Substitutions in a nanobody designed against tubulin-specific chaperone A

The target is tubulin-specific chaperone A from Crustacea: MADPRLKQIRIKTGVVNRIAKEKQSYEKETETEKNRLLKFKENGGDSHVLKKQEEVIQESAMMITDCQKRLTAAYADLKAILENEKDLSETEEFQNASKALELALPHF

The starting binder is a nanobody, numbered sequentially along its chain: QVQLQESGGGLVQAGGSLRLSCAASGHTSSIETMGWFRQAPGKEREFVGAILLSLKVTSYADSVKDRFTISRDNAKNTVYLEMNNLKPEDTAVYYCAAGAWSRRSGGPLMQYQYWGQGTQVTVSS

Backbone model:
Amino acid sequence: MADPRLKQIRIKTGVVNRIAKEKQSYEKETETEKNRLLKFKENGGDSHVLKKQEEVIQESAMMITDCQKRLTAAYADLKAILENEKDLSETEEFQNASKALELALPHF
Amino acid sequence: QVQLQESGGGLVQAGGSLRLSCAASGHTSSIETMGWFRQAPGKEREFVGAILLSLKVTSYADSVKDRFTISRDNAKNTVYLEMNNLKPEDTAVYYCAAGAWSRRSGGPLMQYQYWGQGTQVTVSS
């Protein structure tokens, strides 16, 4: 039988990594849209289009905040599982989970 | 409250080694992470490395990876930063920081509630 603890570790590791990538995507999108807004303003762009573009930037920024909250919760969940399952420390799943925590640690 | 005290800073020649210590006192049972940051004159404070105390997971900035090592004393509330092959660009005030894990959104740095006063590291060429 497959060990259900290893499956849980693998799933929770994937959640952390996926949210971190999602956050990075929104950060890049926000920066890209800010640059586009600046250029549009420099070219005397239409006020209705400017207002719409500002709304897109604000939405992307709110998604970054949401991703950080979700990442924080997912990180805490994975950390707690590893603390309770230290006997699995030699498994690939545990080591991959530890790497996910290592990569996320500078961002908290 | 938690108090952090750094020690071990000083002057060292390029290529040399130095070990910083950070002693935590007070209500330390809530601390989950301890980290090292540095700030050179005219620059923003930057992340150096951190340790997640319960799992001993460490992480380092790319600029110091393979040269710096964080460890803890299991018998004490003390964390060390072992710095090897030091370079003039490592010259900075080094700060110890500690915190409970935070759910706040933020930038690239972890939310740290407690900070030491810093210790000067100067690397001469």
């Amino acid at each position: 039988m497959a060990d259900p603890r290893l499956k849980q570790i693998r799933i929770k590791t994937g959640v952390v990594n996926r949210i971190a990538k999602e956050k990075q995507s929104y950060e890049k999108e926000t920066e890209t849209e800010k640059n586009r807004l600046l250029k549009f303003k420099e070219n005397g762009g239409d006020s209705h289009v400017l207002k719409k573009q500002e709304e897109v930037i604000q939405e992307s920024a709110m998604m970054i905040t949401d991703c950080q909250k979700r990442l924080t919760a997912a990180y805490a969940d994975l950390k707690a599982i590893l603390e309770n399952e230290k006997d699995l420390s030699e498994t690939e799943e545990f080591q991959n989970a530890s790497k996910a925590l290592e990569l996320a640690l500078p961002h908290f | 409250q938690v108090q952090l005290q750094e020690s071990g800073g000083g002057l060292v020649q390029a290529g040399g080694s130095l070990r910083l210590s950070c002693a935590a006192s007070g209500h330390t049972s809530s601390i989950e992470t301890m980290g090292w940051f540095r700030q050179a004159p005219g620059k923003e404070r930057e992340f150096v490395g951190a340790i997640l105390l319960s799992l001993k997971v460490t992480s380092y900035a790319d600029s110091v990876k393979d040269r710096f090592t964080i460890s803890r004393d299991n018998a004490k509330n003390t964390v060390y930063l072992e710095m090897n092959n030091l370079k003039p660009e490592d010259t900075a005030v080094y700060y110890c920081a500690a915190g409970a894990w935070s759910r706040r959104s933020g930038g690239p740095l972890m939310q740290y509630q407690y900070w030491g006063q810093g210790t000067q590291v100067t690397v001469s060429s």

All structures and binding outcomes here come from a structure prediction model, and none has been measured in an experiment.

The first round makes the substitution p.Arg103Phe in the binder's CDR3 loop, where the arginine has no lasting contact with the target. The predicted outcome is a decline in binding. The variant cannot be placed on the target with confidence, so contacts offer no explanation. The starting design remains the incumbent, the best design so far.

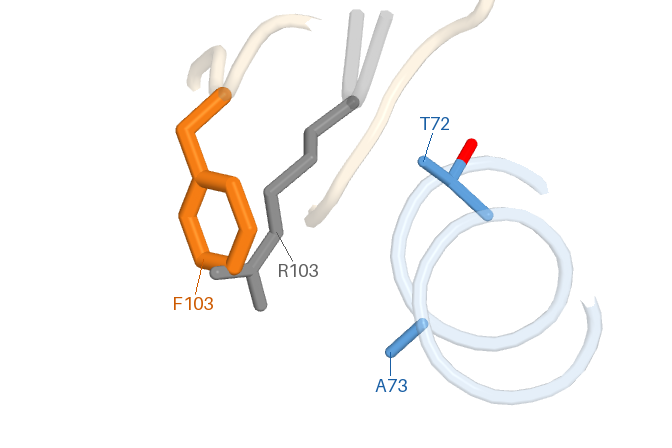
Binder substitution p.Arg103Phe is overlaid on the earlier pose, with the old side chain gray, the new one orange, and target Thr72 and Ala73 blue. In every panel, a dashed line is a polar contact in that particular model; only those that persist from model to model count as bonds in the text.

Round two brings p.Val57Phe to CDR2, where the valine rests against target Leu101 and Glu102. The substitution greatly weakens predicted binding and is dropped. No reliable complex emerges, perhaps because a rigid aromatic ring is too large for the space beside this target helix.

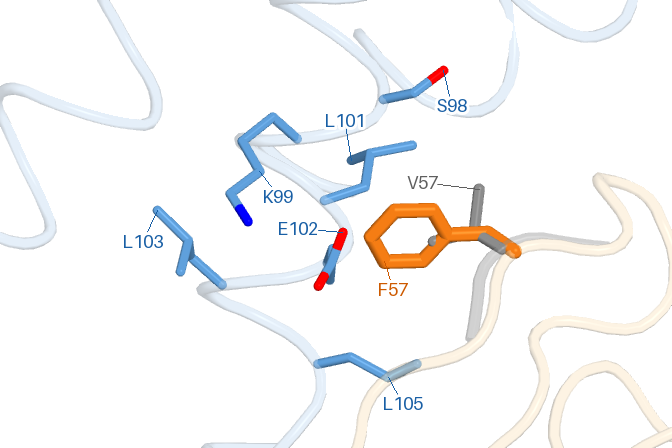
The p.Val57Phe variant is overlaid on the earlier pose beside target Ser98, Leu101, Glu102 and Leu105.

Next, p.Gln111Glu alters a CDR3 glutamine that only grazes target Phe108. This is a large loss for predicted binding, and the glutamine stays. The variant has no convincing bound arrangement. Since the two side chains are nearly the same shape, the likely problem is a negative charge beside an aromatic ring.

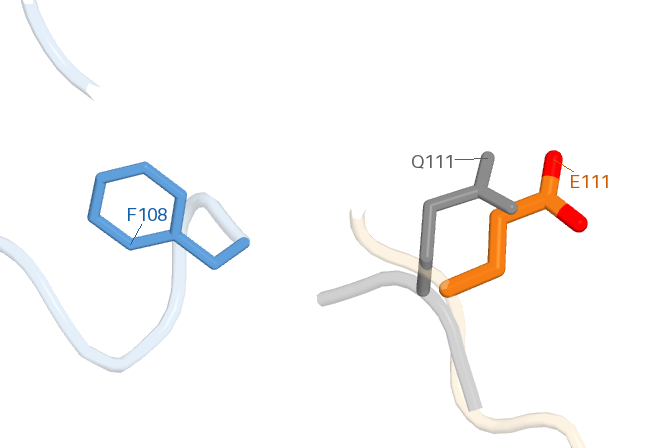
The p.Gln111Glu variant is overlaid on the earlier pose near target Phe108.

Round four tries p.Leu52Phe in CDR2, where the leucine lies against target Lys79. In this variant, the modelled association is far weaker than in the incumbent. Its placement is uncertain, but a site that suits a branched leucine may have no room for a broad, flat ring.

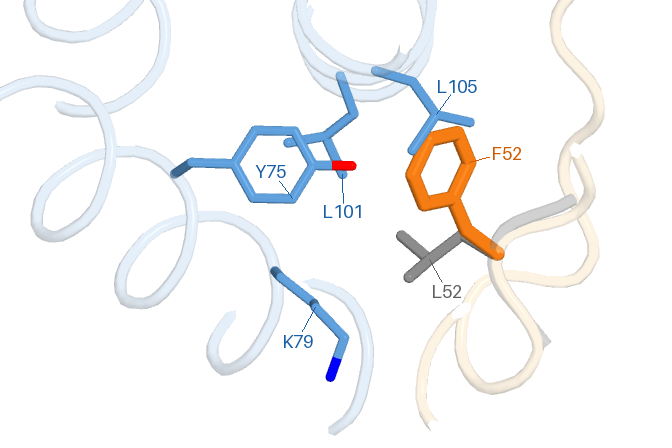
The p.Leu52Phe variant is overlaid on the earlier pose among target Tyr75, Lys79, Leu101 and Leu105.

Round five returns to the valine beside target Leu101 and Glu102 with p.Val57Ile. Against the incumbent, the prediction is far better, and this variant takes over. Ile57 keeps both contacts and also reaches target Ser98. Isoleucine preserves valine's branching next to the backbone while adding one carbon, which probably fills a small gap along the helix without the crowding of phenylalanine.

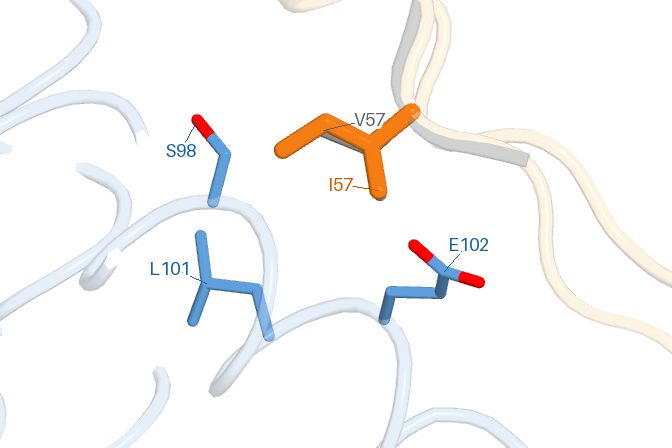
The p.Val57Ile substitution is shown with target Ser98, Leu101 and Glu102.

With Ile57 carried forward, the next change is p.Gln111Arg, at a glutamine that now sits against target Phe108. The computed result is a drop in binding, so the incumbent stands. Arg111 finds no steady partner, although binder Met110 gains contact with Phe108. As with glutamate, a charged group seems poorly suited to this nonpolar neighborhood.

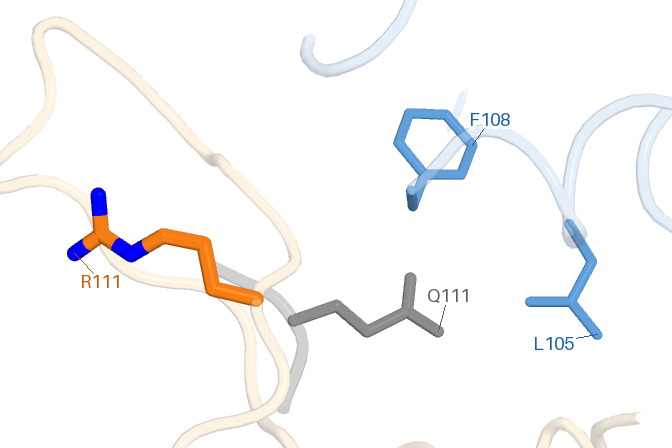
The p.Gln111Arg substitution is shown with target Leu105 and Phe108.

Round seven makes p.Leu109Tyr in CDR3, where the leucine has no consistent target contact. The substitution leaves predicted binding about as it is and is not kept. Tyr109 brushes target Thr72, binder Pro108 settles against target Ala73, and binder Met110 replaces Gln111 against target Phe108. These shifts apparently bring no net benefit.

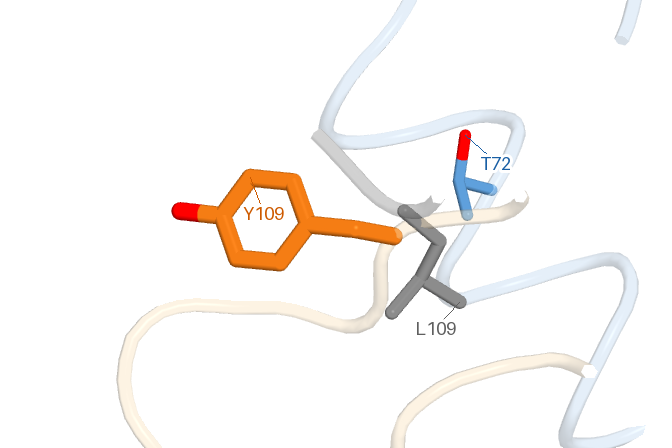
The p.Leu109Tyr substitution appears beside target Thr72.

In round eight, p.Leu52Arg replaces a leucine that the incumbent nestles among target Tyr75, Lys79, Leu101 and Leu105. It is a heavy loss for modelled binding. No dependable pose results. Arginine would put a positive charge into a mostly hydrophobic patch, next to an equally positive lysine, and both features are likely to be costly.

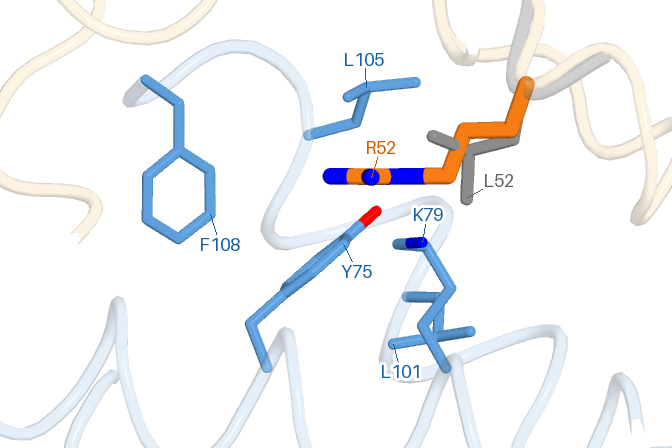
The p.Leu52Arg variant is overlaid on the earlier pose among target Tyr75, Lys79, Leu101, Leu105 and Phe108.

Round nine applies p.Gln111His to the glutamine resting on target Phe108. This variant is predicted to hold the target more weakly than the incumbent does. His111 still lies against Phe108, so the contacts do not account for the difference. Glutamine remains preferred over acidic, basic and ring-shaped replacements.

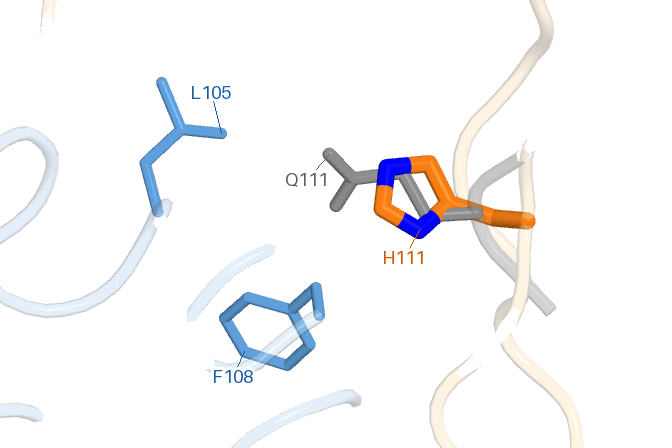
The p.Gln111His substitution is drawn with target Leu105 and Phe108.

Round ten, p.Leu52Val, shortens the side chain that meets target Tyr75, Lys79, Leu101 and Leu105. Compared with the incumbent, computed binding is far worse. The variant has no trustworthy placement. Valine is hydrophobic but may be too short to span the patch, and together with phenylalanine and arginine it suggests that this site selects for leucine's shape as well as its chemistry.

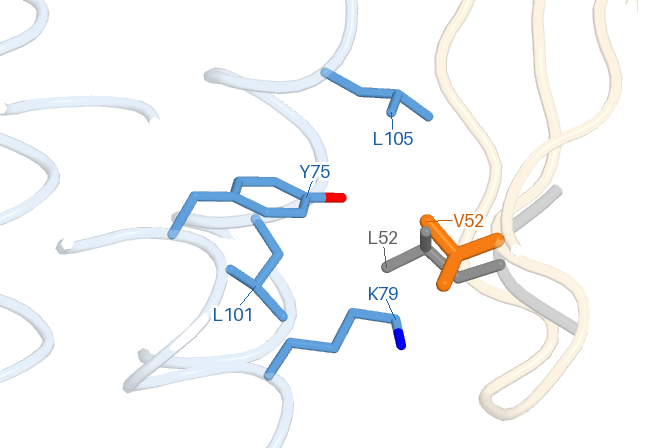
The p.Leu52Val substitution is shown among target Tyr75, Lys79, Leu101 and Leu105.

The next change is p.Ala50Val in CDR2, where the alanine touches target Leu105. The expected effect is a decline in binding, and the alanine is retained. Val50 still touches Leu105, but binder Ser59 loses that contact, and binder Trp101 and Gln111 both come away from target Phe108. The extra bulk may act as a wedge between the two surfaces.

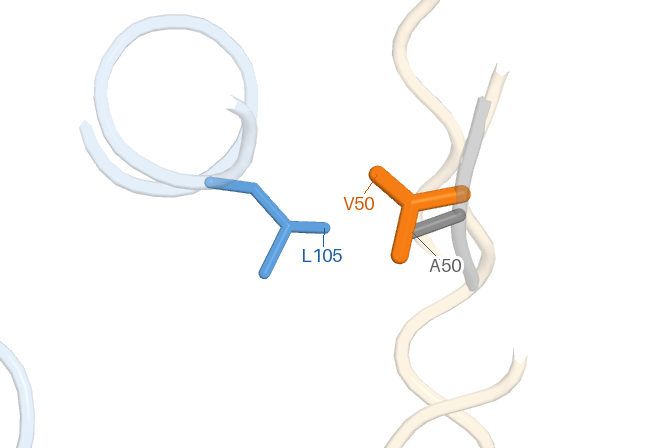
The p.Ala50Val substitution appears beside target Leu105.

Round twelve introduces p.Leu55Phe at a CDR2 leucine that leans on target Leu82 and Glu83. The substitution sharply weakens predicted binding and is set aside. With the complex too uncertain to interpret, the reason is a guess: the ring may not fit against the helix where the smaller leucine does.

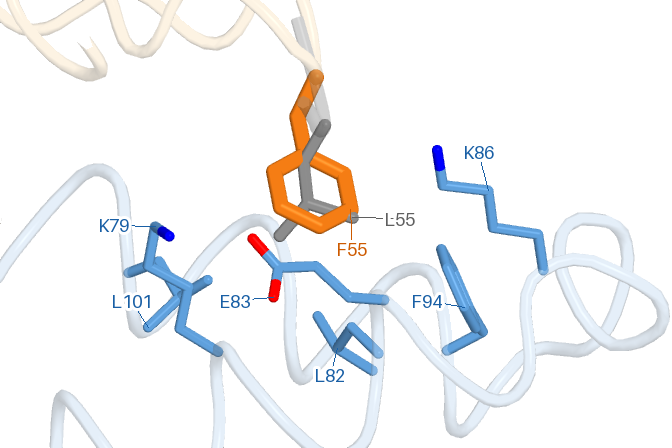
The p.Leu55Phe substitution is shown with target Lys79, Leu82, Glu83, Lys86, Phe94 and Leu101.

Back in CDR3, p.Tyr112Met replaces a tyrosine in light contact with target Phe108. It is a loss for computed binding. Met112 makes no stable contact. Binder Pro108 now meets Phe108, but binder Trp101 leaves it, and binder Ala50 parts from target Leu105. The tyrosine, which stays, may help position the loop beyond what its own slight contact suggests.

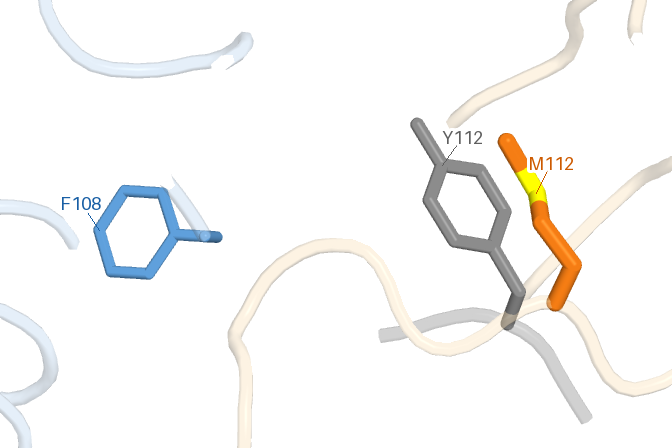
The p.Tyr112Met substitution is drawn next to target Phe108.

Round fourteen makes p.Glu32Arg in CDR1, where the glutamate forms a salt bridge with target Lys79. In this variant, predicted binding is much weaker than in the incumbent. No credible bound pose is found. Reversing the charge removes the salt bridge and presumably turns attraction to the lysine into repulsion.

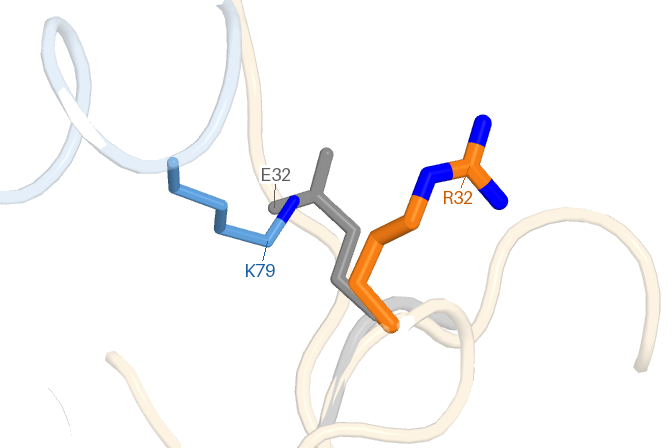
The p.Glu32Arg substitution is shown with target Lys79.

Round fifteen tries p.Leu109Ile, again at the leucine without a steady target partner. Set against the incumbent, the prediction is better, and the variant replaces it. Ile109 skims target Thr72, binder Pro108 gains target Ala73, and binder Met110 takes over from Gln111 at target Phe108. Tyrosine produces the same shifts without a gain, so they cannot be the whole explanation. Isoleucine's branching near the backbone may help steady the loop.

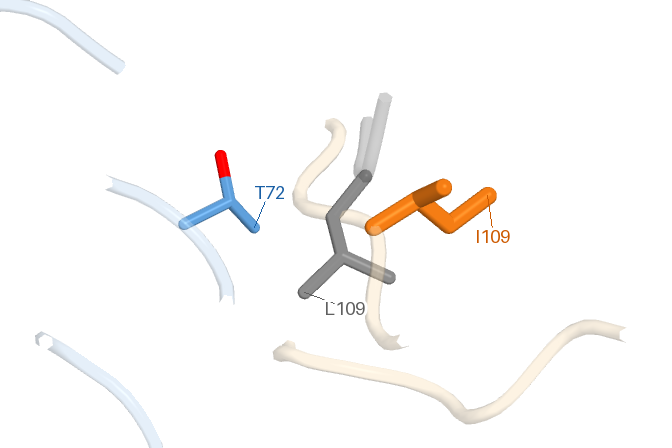
The p.Leu109Ile substitution appears beside target Thr72.

The incumbent, now carrying Ile57 and Ile109, next receives p.Ile109Gln at the residue skimming target Thr72. The modelled outcome is a decline in binding, so isoleucine stays. Gln109 touches Thr72 just as lightly, leaving the contacts uninformative. A flexible polar side chain may simply support the loop's shape less well.

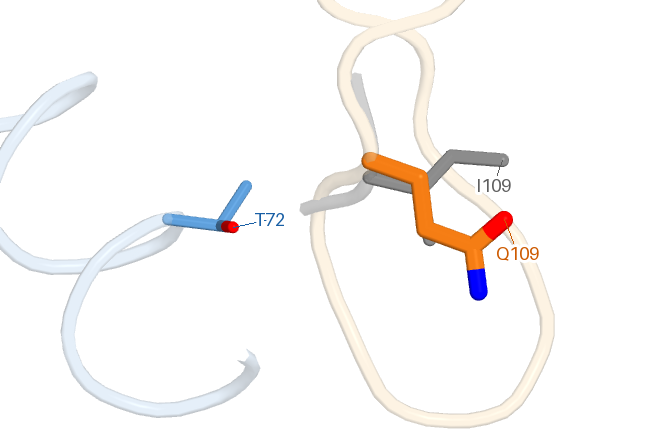
The p.Ile109Gln substitution is drawn with target Thr72.

Round seventeen brings p.Pro108Leu to a CDR3 proline seated on target Ala73 and Ala76. The substitution greatly weakens expected binding and is discarded. Leu108 only grazes target Thr72 and Ala76, and binder Trp101 loses target Phe108. Proline's compact ring probably suits the flat surface made by the alanines, while also restraining the loop backbone as leucine cannot.

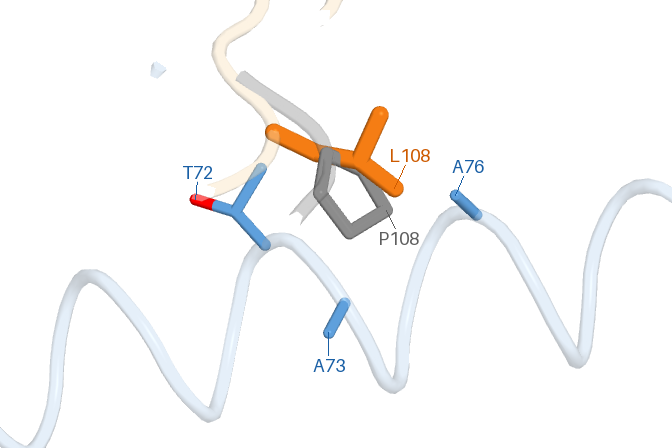
The p.Pro108Leu substitution is shown with target Thr72, Ala73 and Ala76.

In round eighteen, p.Met110Leu changes the CDR3 methionine lying against target Phe108. This is a large loss for predicted binding, and the methionine is kept. Leu110 still meets Phe108, so the contacts give no clear cause. Methionine's unbranched, sulfur-containing chain may fit the aromatic ring in a way that leucine does not.

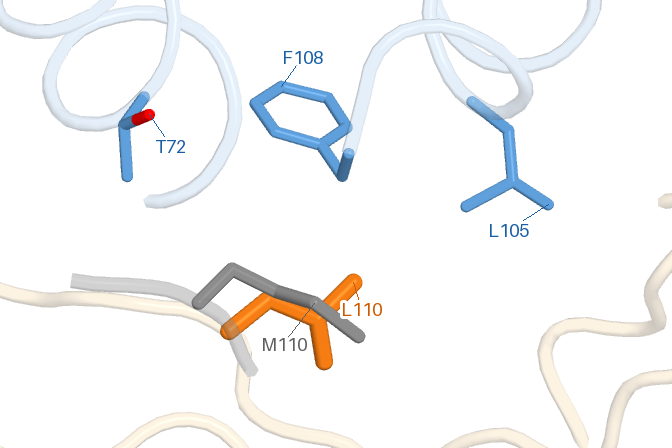
The p.Met110Leu substitution is shown with target Thr72, Leu105 and Phe108.

The best design overall carries p.Val57Ile and p.Leu109Ile. Its interface is modelled with confidence, and it is predicted to bind far better than the starting nanobody.

Its sequence is: QVQLQESGGGLVQAGGSLRLSCAASGHTSSIETMGWFRQAPGKEREFVGAILLSLKITSYADSVKDRFTISRDNAKNTVYLEMNNLKPEDTAVYYCAAGAWSRRSGGPIMQYQYWGQGTQVTVSS

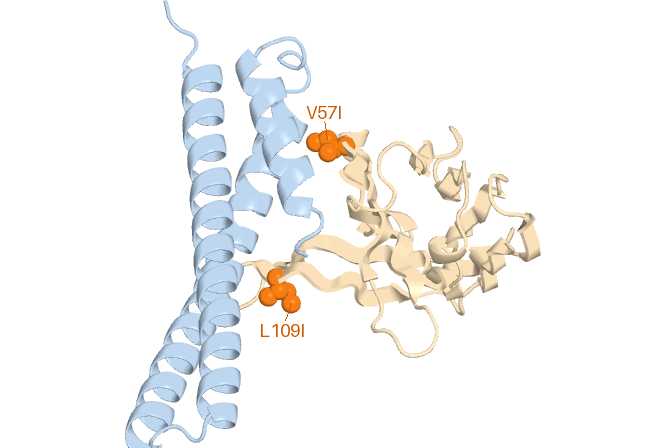
The whole final complex shows the target in pale blue and the binder in pale orange, with the Ile57 and Ile109 side chains as orange spheres.

The predictions favor a binder that covers this target's helical face with closely fitted, mostly nonpolar side chains. In CDR2, that means a small Ala50 against target Leu105, Leu52 against target Lys79, Leu55 against target Leu82, Glu83 and Lys86, and Ile57 along target Ser98, Leu101 and Glu102. In CDR1, they favor the acidic Glu32 opposite target Lys79. In CDR3, they favor a compact Pro108 on target Ala73 and Ala76, isoleucine at 109, and a flexible Met110 and aromatic Tyr112 around target Phe108, with a neutral Gln111 between them.

Other modelled contacts are never varied, so their preferences remain untested. Binder Ser54 forms hydrogen bonds with target Glu83 and Lys86, and binder Ser59 with the backbone of target Glu102. Binder Phe47 covers target Pro106, while binder Trp101 spans target Tyr75, Ala76, Lys79 and Phe108.

The predictions disfavor phenylalanine at binder positions 52, 55, 57 and 103, positive charge at 32 or 52, either charge at 111, extra bulk at 50 or 108, and a shorter side chain at 52. Even conservative swaps deserve care: one added carbon at position 57 brings a large predicted gain, while trading methionine for leucine at 110 brings a large predicted loss.